An antibody Fv against NAD(P)H-quinone oxidoreductase subunit O

The target is NAD(P)H-quinone oxidoreductase subunit O from Cyanobacteria bacterium K_Offshore_surface_m2_239: MADFSVSLKKGSLVRLNPEAYRGSLEAGASDAEVPAYVLEGPGDILLVKGEHAQIRWRRPVPDVWLRLDQLQPWQP

The starting Fv, numbered sequentially along each chain, is: VH: EVQLVESGGGLIQPGGSLRLSCAASGLTLSDDSMHWVRQAPGKGLEWVSVLKTSGSIYYADSVKGRFTISRNNSKNTLYLQMNSLRAEDTAIYYCARGGFPHQESWGQGTLVTVSS VL: DIQMTQSPSSVSASVGDRVTITCRASQGINKLLAWYQQKPGKAPQLLIYAAALLHSGVPPRFSGSGSGTDFTLTITSLQPEDFASYYCQQRNSGSPYTFGGGTKVEIK

Modelled complex:
């Protein structure tokens, strides 16, 4: 699965890519640690805009925008 | 929609105690870093305390030993126990959440007045 | 604790003006600085995090810059809704987080 931009579209199931996220500006600036539900997934991509996707997690939490290059496909 | 609603403020004499509550809806408190921030009338913002998702707790020097932050996950509510209150603790107290990755939500605040 | 020195304490400006607000940290904080806007009677709202990254929904007329100890918030074309108080906050690891003293932006 080398082409993340093609495989990550509206309706895709994702989780955070922790290697891509760690060390990023977003990680350094985040007040919160990465929650377990984000690391484990799945999240549903609701919308893709530019280099970001809007994600709905399978929890009663707000939808969030994350960078596509910090996401990876969710594998059951 | 995320909502944070503070309560428990009021008038108290110096040396007294109050417990503030922050009831949350639209989020699970244990997933976020939770803060108390205060603002004295006509003054700037002063950070008070944080309960991080890791469970780590930090306090401003001005409140260490007197204030305790905690939460009840089953009630989805954050607390600030304030003991040995002083006149300089008079402020509006805000509950604020720092969510992953950089989401923030703030409550409306609750007024604490410490006066003889 | 890290002291945040914010200036000016107030500025009078007209719609369309450029406004610049500065914060200086008493020690290096890398880019771990946030800017907040607060309107009277309301809770603060996050404008900028990581010194220069705009929070969602923040208009592009707001920009932040700086690293280390010296930081700047700029409003390039002041709008009526921008008359408010602004605060910097350092978020260096190890707490406590501290706010600058604030800057009130008033209509001239």
């Amino acid at each position: 699965m080398a082409d993340f931009s093609v495989s990550l579209k509206k309706g895709s199931l994702v989780r955070l890519n922790p290697e891509a996220y760690r060390g990023s500006l977003e990680a350094g600036a985040s007040d919160a640690e990465v929650p377990a539900y984000v690391l484990e997934g799945p999240g549903d991509i609701l919308l893709v805009k530019g280099e970001h996707a809007q994600i709905r997690w399978r929890r009663p939490v707000p939808d969030v925008w994350l960078r596509l290059d910090q996401l990876q496909p969710w594998q059951p | 929609e995320v909502q944070l609603v503070e309560s428990g403020g009021g008038l108290i004499q110096p040396g007294g105690s109050l417990r503030l509550s922050c009831a949350a809806s639209g989020l699970t408190l244990s997933d976020d870093s939770m803060h108390w921030v205060r603002q004295a009338p006509g003054k700037g913002l002063e950070w008070v305390s944080v309960l991080k998702t890791s469970g780590s707790i930090y306090y401003a020097d001005s409140v260490k030993g007197r204030f305790t932050i905690s939460r009840n996950n089953s009630k989805n509510t954050l607390y600030l126990q304030m003991n040995s209150l002083r006149a300089e603790d008079t402020a509006i107290y805000y509950c604020a959440r720092g969510g992953f990755p950089h989401q923030e939500s703030w409550g409306q605040g609750t007024l604490v007045t410490v006066s003889s | 604790d890290i002291q945040m020195t914010q200036s000016p304490s107030s500025v009078s400006a007209s719609v369309g003006d450029r406004v610049t607000i500065t914060c200086r940290a008493s020690q290096g904080i890398n880019k771990l600085l946030a800017w907040y806007q607060q309107k009277p009677g309301k809770a603060p709202q996050l404008l900028i995090y990581a010194a220069a990254l705009l929070h969602s929904g923040v208009p592009p007329r707001f920009s932040g810059s700086g690293s280390g100890t010296d930081f700047t918030l700029t409003i390039t074309s002041l709008q009526p809704e921008d008359f408010a108080s602004y605060y910097c906050q350092q978020r260096n690891s190890g707490s406590p987080y501290t706010f600058g003293g604030g800057t009130k932006v008033e209509i001239k």

All structures and binding outcomes here are computer predictions, not measurements.

The first variant combines heavy D31M, S54Y and Q103I. Heavy D31 forms a salt bridge with target R59, heavy S54 grazes target E33, and heavy Q103 hydrogen-bonds to the target D63 backbone. In the model, the swaps appear to compromise binding severely. No reliable pose emerges, though losing polar contacts is a plausible cause.

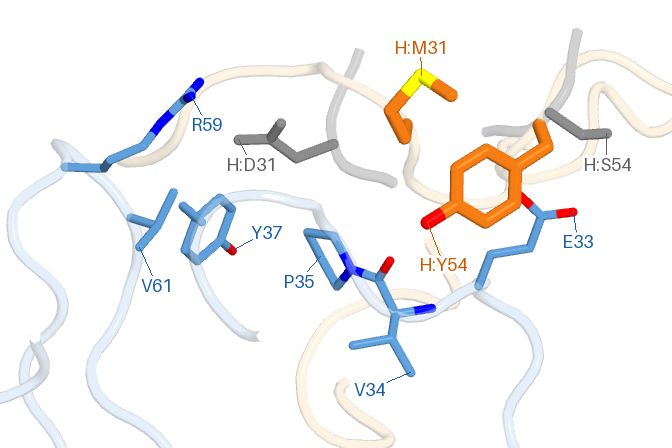
Heavy S54Y and D31M, overlaid on the earlier pose near target E33, Y37 and R59, with old side chains gray, new ones orange and target residues blue. Dashes in these pictures mark polar contacts in a single prediction; the text goes by what most predictions agree on, which may be fewer bonds.

Heavy K52R replaces a lysine that only brushes target D31. The swap is expected to leave binding as is. Arginine forms a salt bridge with that aspartate, apparently to little benefit, and lysine stays.

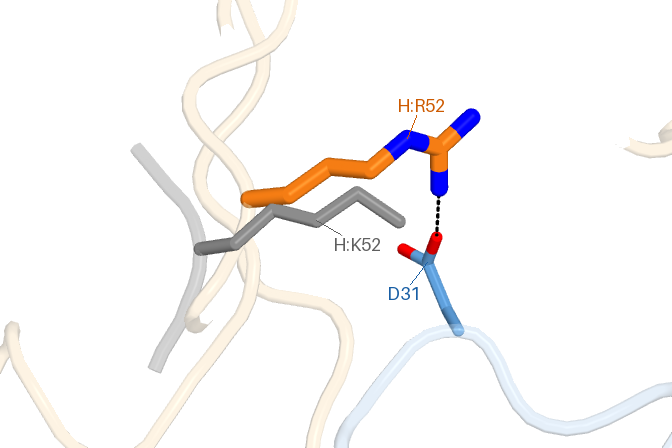
Heavy K52R beside target D31.

Heavy T53N and P101N come with light A52I. The threonine hydrogen-bonds to target E33, the proline meets target S30 and L66, and the alanine has no steady contact. Swap them in and the Fv ends up a stronger predicted binder, making this the best design so far. Heavy N53 rests on target A32 and E33, heavy N101 adds a hydrogen bond to the target W65 backbone, and light I52 reaches target L25. Heavy K52 also pairs with target D31. Any of these could contribute.

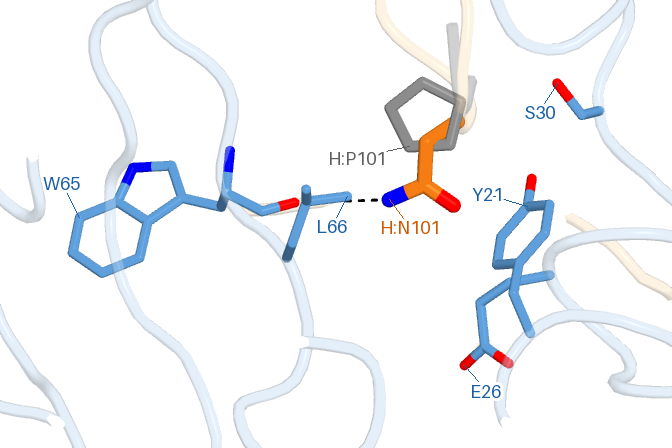
Heavy P101N among target S30, W65 and L66.

The next variant carries heavy T28L, D31M and F100A. The threonine skims target R59, the aspartate pairs with it, and the phenylalanine nestles among target L16, Y21, V34, P35, V38 and L66. Predicted binding appears to suffer greatly. Alanine retains only target P35 and the R59 salt bridge disappears, so an emptied hydrophobic pocket and a lost charge pair are both suspects.

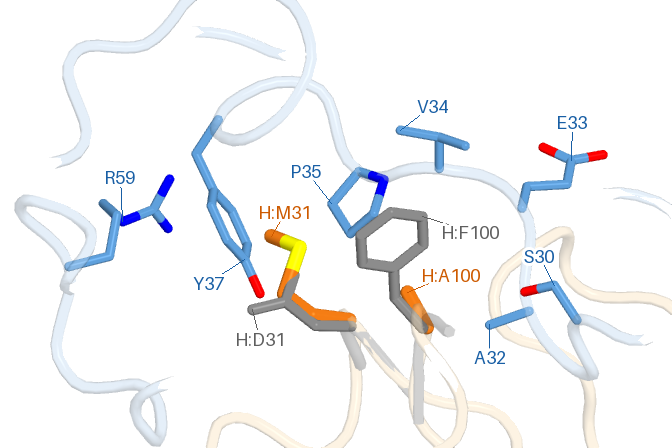
Heavy F100A and D31M near target V34, P35, Y37 and R59.

Heavy S33E joins light L32I and Y49R. The serine hydrogen-bonds to the target D31 backbone, the leucine lies against target A29, and the tyrosine grazes target E26 and A29. The set is expected to weaken binding. Light R49 pairs with target D31, but heavy E33 brings a negative charge beside it, and heavy H35 and K52 lose their bonds to it. Repulsion probably contributes.

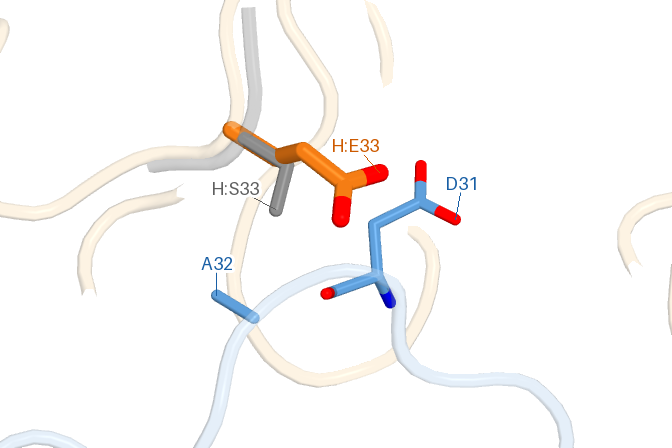
Heavy S33E beside target D31 and A32.

Heavy G99I alters a glycine lying lightly against target S30, D31 and A32. Swap it in and the Fv ends up a weaker predicted binder. Isoleucine gains no packing, and the salt bridges from heavy D31 and K52 vanish. A bulky, branched side chain probably disturbs the loop's fit.

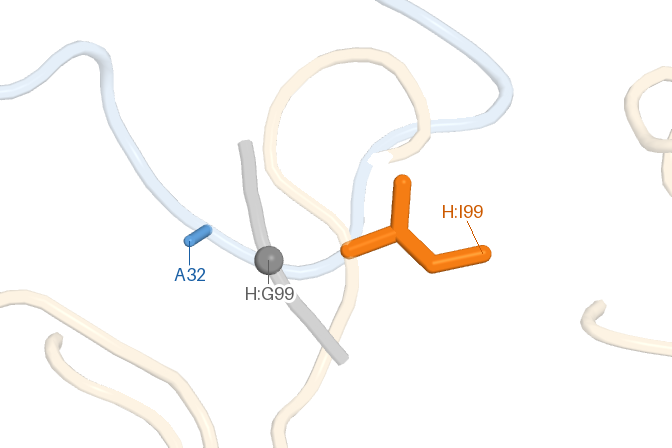
Heavy G99I near target A32.

Light K31L changes a lysine at the edge of target L25. The swap appears neutral in the model and is not kept. Leucine sits more closely against target L25, but this extra hydrophobic contact seems to add little.

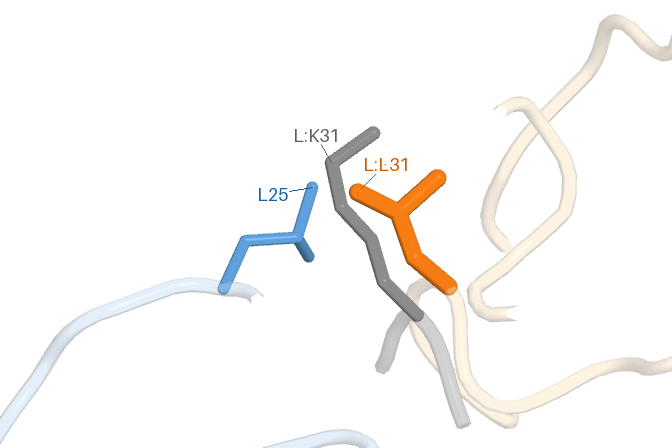
Light K31L beside target L25.

Heavy G98P accompanies light L32F and Y97F. The glycine skims target D31 and A32, the leucine touches target A29, and the tyrosine hydrogen-bonds to target D31. Together they are expected to weaken binding. Light F32 covers target G28 and A29, but target D31 loses its bonds to light Y97 and heavy K52 and meets proline and phenylalanine instead. Nonpolar neighbors probably suit its carboxylate poorly.

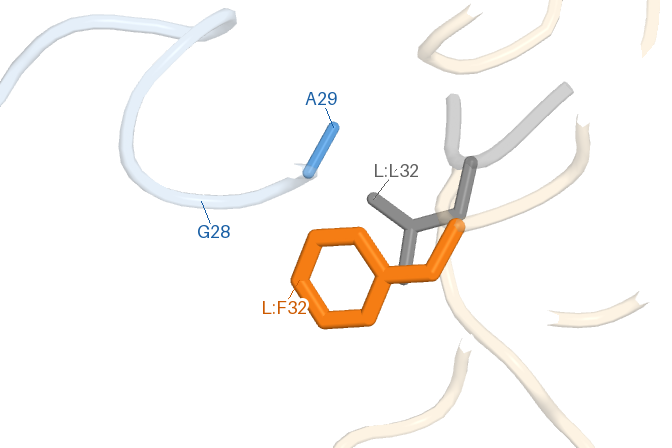
Light L32F against target G28 and A29.

Another variant has heavy G26Y and N53W with light L53M. The glycine brushes target P60 to P62, the asparagine bonds to the target E33 backbone, and the leucine contacts target L25. With these swaps, the Fv ends up a weaker predicted binder. Tyrosine gains nothing, tryptophan keeps the packing without the hydrogen bond, and methionine leaves target L25. The added bulk apparently fails to repay those losses.

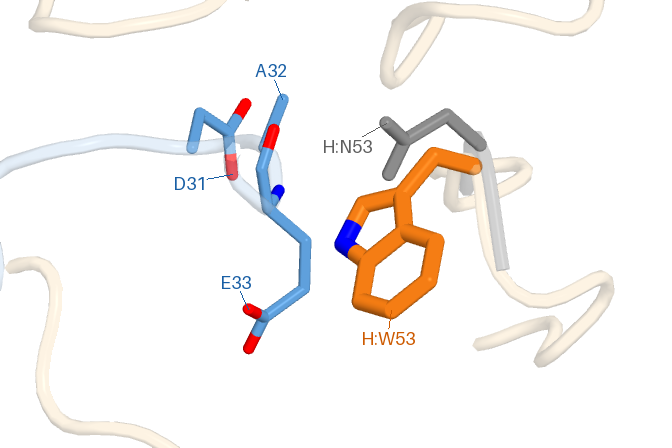
Heavy N53W near target D31, A32 and E33.

Heavy H102N replaces a histidine resting on target E26 and A29. In the model it appears to boost binding, and the variant becomes the best design so far. Asparagine keeps the target A29 contact and hydrogen-bonds to the target E26 backbone. A compact amide probably fits this stretch better than a ring.

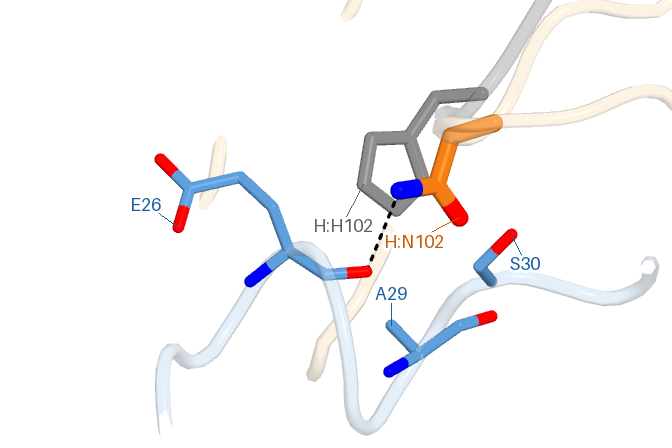
Heavy H102N beside target E26, A29 and S30.

Heavy K52V is combined with light A50I and Y97F. The lysine and tyrosine both bond to target D31, while the alanine grazes target L25 and A29. The combination is expected to weaken binding sharply. Target D31 loses both partners, and light I50 settles on target L25 as light I52 and L53 lose it. The isoleucine may merely displace its neighbors while the aspartate goes undersupplied.

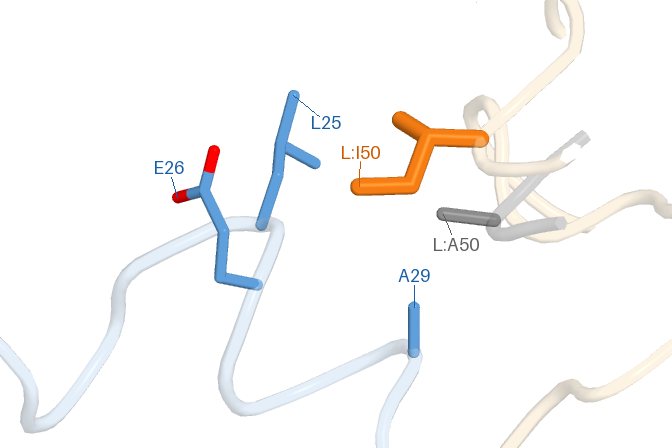
Light A50I against target L25, E26 and A29.

Heavy D31N and N101K come with light Y49Q. The aspartate pairs with target R59, the asparagine bonds to target S30 and W65, and the tyrosine skims target E26 and A29. Swap them in and the Fv ends up a far weaker predicted binder. The salt bridge and those hydrogen bonds disappear, although heavy K101 lies along target V64 and L66. Heavy N31 resembles aspartate in shape, hinting that charge matters there.

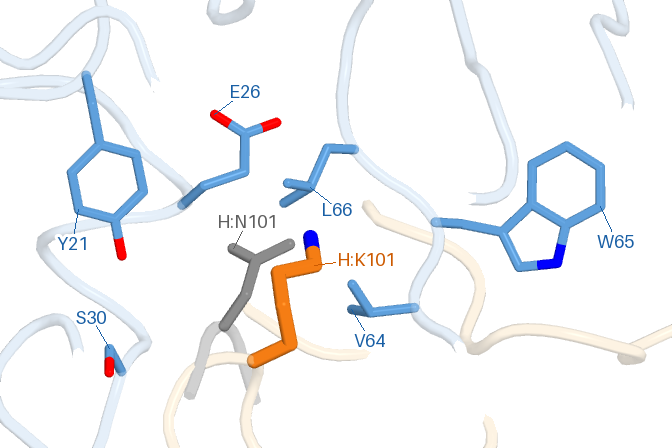
Heavy N101K near target S30, V64, W65 and L66.

Heavy I57T changes a residue with no steady target contact. The swap appears neutral in the model and is set aside. Threonine makes no lasting contact either, as befits a position outside the interface.

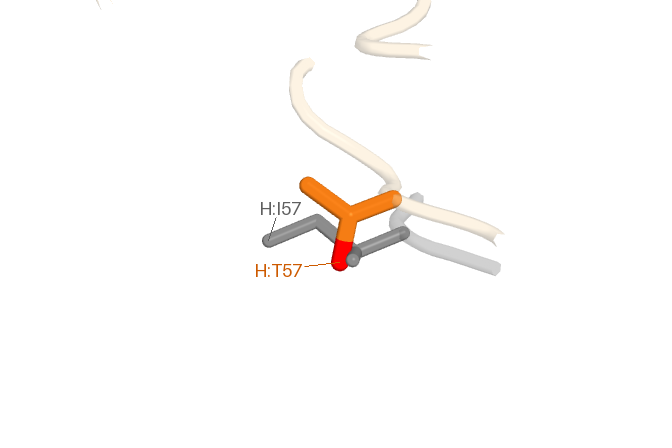
Heavy I57T, with no target residue close enough to be drawn.

Light I52Y replaces an isoleucine that leans on target L25. It is expected to leave binding as is, and isoleucine stays. Tyrosine makes the same contact, suggesting tolerance of either shape. Heavy N102 loses its bond to target E26, so that bond alone may not explain the asparagine's advantage.

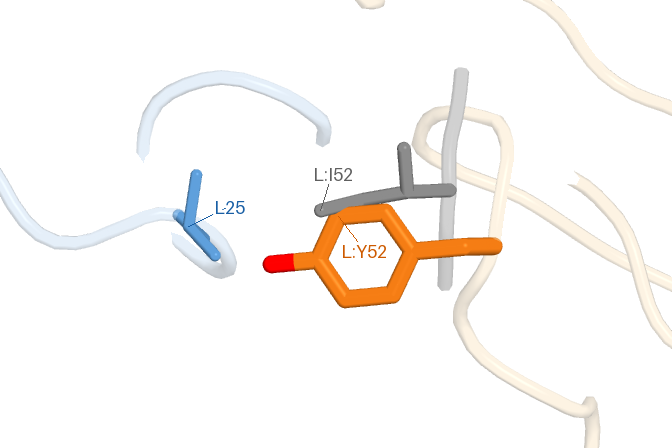
Light I52Y against target L25.

Heavy S54Y, F100A and N101I are tried together. The serine brushes target E33, the phenylalanine fills the hydrophobic pocket, and the asparagine bonds to target S30 and W65. With them, the Fv ends up a much weaker predicted binder. The model finds no dependable pose, so contacts offer no explanation, though the pocket has again lost its aromatic ring.

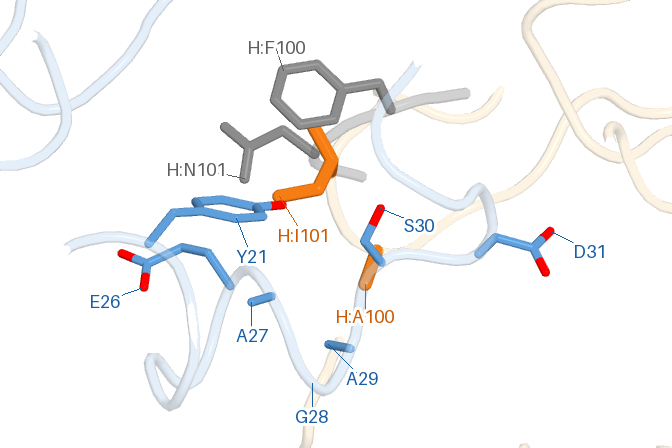
Heavy F100A and N101I, overlaid on the earlier pose near target Y21, E26 and S30.

Heavy D31Q and G99R join light Y97R. The aspartate pairs with target R59, the glycine skims target S30 to A32, and the tyrosine bonds to target D31. Predicted binding appears badly compromised. Heavy R99 reaches target Y37 and P62, and light R97 pairs with target D31, but the R59 salt bridge is gone and heavy E104 nears target D31. The long arginines may force a less favorable fit.

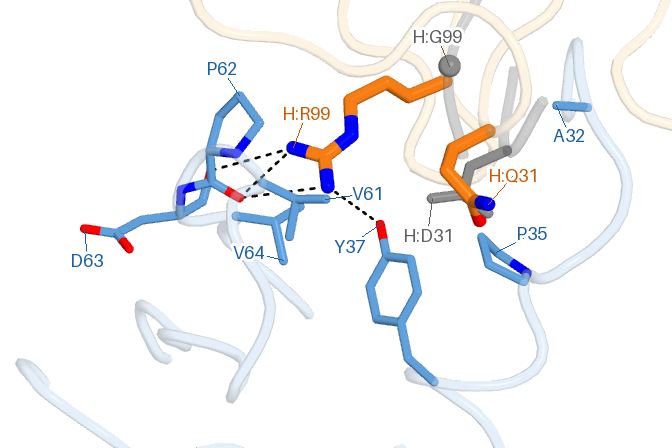
Heavy G99R and D31Q near target A32, Y37 and P62.

Heavy G98T, G99S and F100W alter consecutive residues. Both glycines graze target D31 and A32, and the phenylalanine occupies the pocket. The trio is expected to improve binding and becomes the best design so far. Threonine and serine make only slight contact, while tryptophan keeps the pocket contacts and hydrogen-bonds through its backbone to target Y21 and S30. The larger ring may fill the pocket better, though no variant isolates it. The gain comes despite heavy K52 releasing target D31.

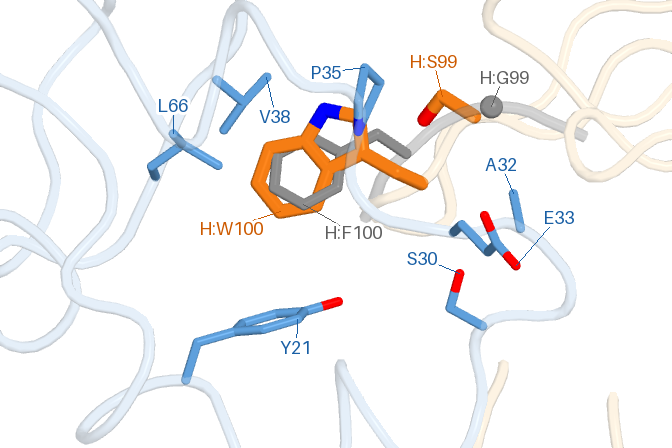
Heavy F100W and G99S among target Y21, S30, P35, V38 and L66.

Heavy N101M and N102W accompany light Y97S. Heavy N101 touches target L66, heavy N102 bonds to the target E26 backbone, and the tyrosine bonds to target D31. Swap them in and the Fv ends up a far weaker predicted binder. The larger residues find new contacts, including target V64 and D31, but both original hydrogen bonds vanish, as does that between heavy W100 and target Y21. Extra bulk probably unseats the loop.

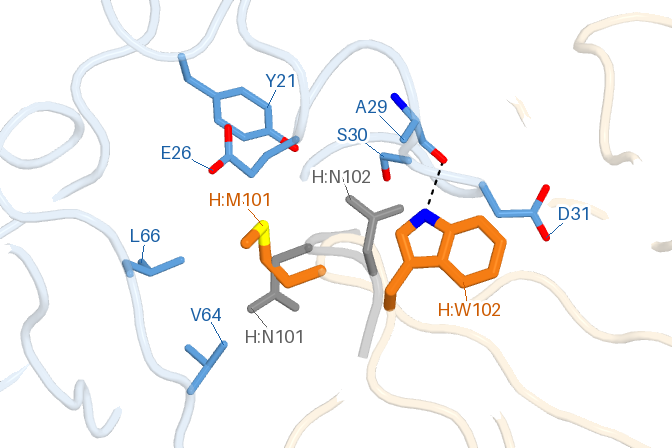
Heavy N102W and N101M near target E26, A29, D31, V64 and L66.

The best design overall carries heavy T53N, G98T, G99S, F100W, P101N and H102N with light A52I. It has a confidently modelled interface and is predicted to bind far better than the start: VH: EVQLVESGGGLIQPGGSLRLSCAASGLTLSDDSMHWVRQAPGKGLEWVSVLKNSGSIYYADSVKGRFTISRNNSKNTLYLQMNSLRAEDTAIYYCARTSWNNQESWGQGTLVTVSS VL: DIQMTQSPSSVSASVGDRVTITCRASQGINKLLAWYQQKPGKAPQLLIYAAILLHSGVPPRFSGSGSGTDFTLTITSLQPEDFASYYCQQRNSGSPYTFGGGTKVEIK

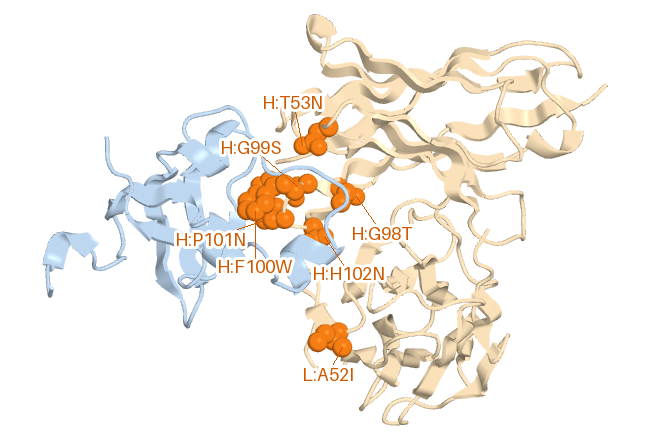
The final complex, with the target pale blue, the binder pale orange and side chains that differ from the start as orange spheres.

The predictions favor a large aromatic residue at heavy 100, in the pocket lined by target L16, Y21, V34, P35, V38 and L66. Around it they favor small residues at heavy 99 and asparagines at heavy 101 and 102. They also favor aspartate at heavy 31 for target R59, hydrogen-bond donors at heavy 33, heavy 35 and light 97 for target D31, and asparagine at heavy 53 for the target E33 backbone. Light 52 and 53 supply hydrophobic cover for target L25, where further packing brings no predicted gain.

The predictions disfavor emptying the pocket, adding bulk beside heavy 100, removing the charge at heavy 31, and giving target D31 acidic or purely nonpolar neighbors. Most of these preferences are inferred from combined swaps; only the benefit of heavy H102N and the cost of heavy G99I are seen in isolation.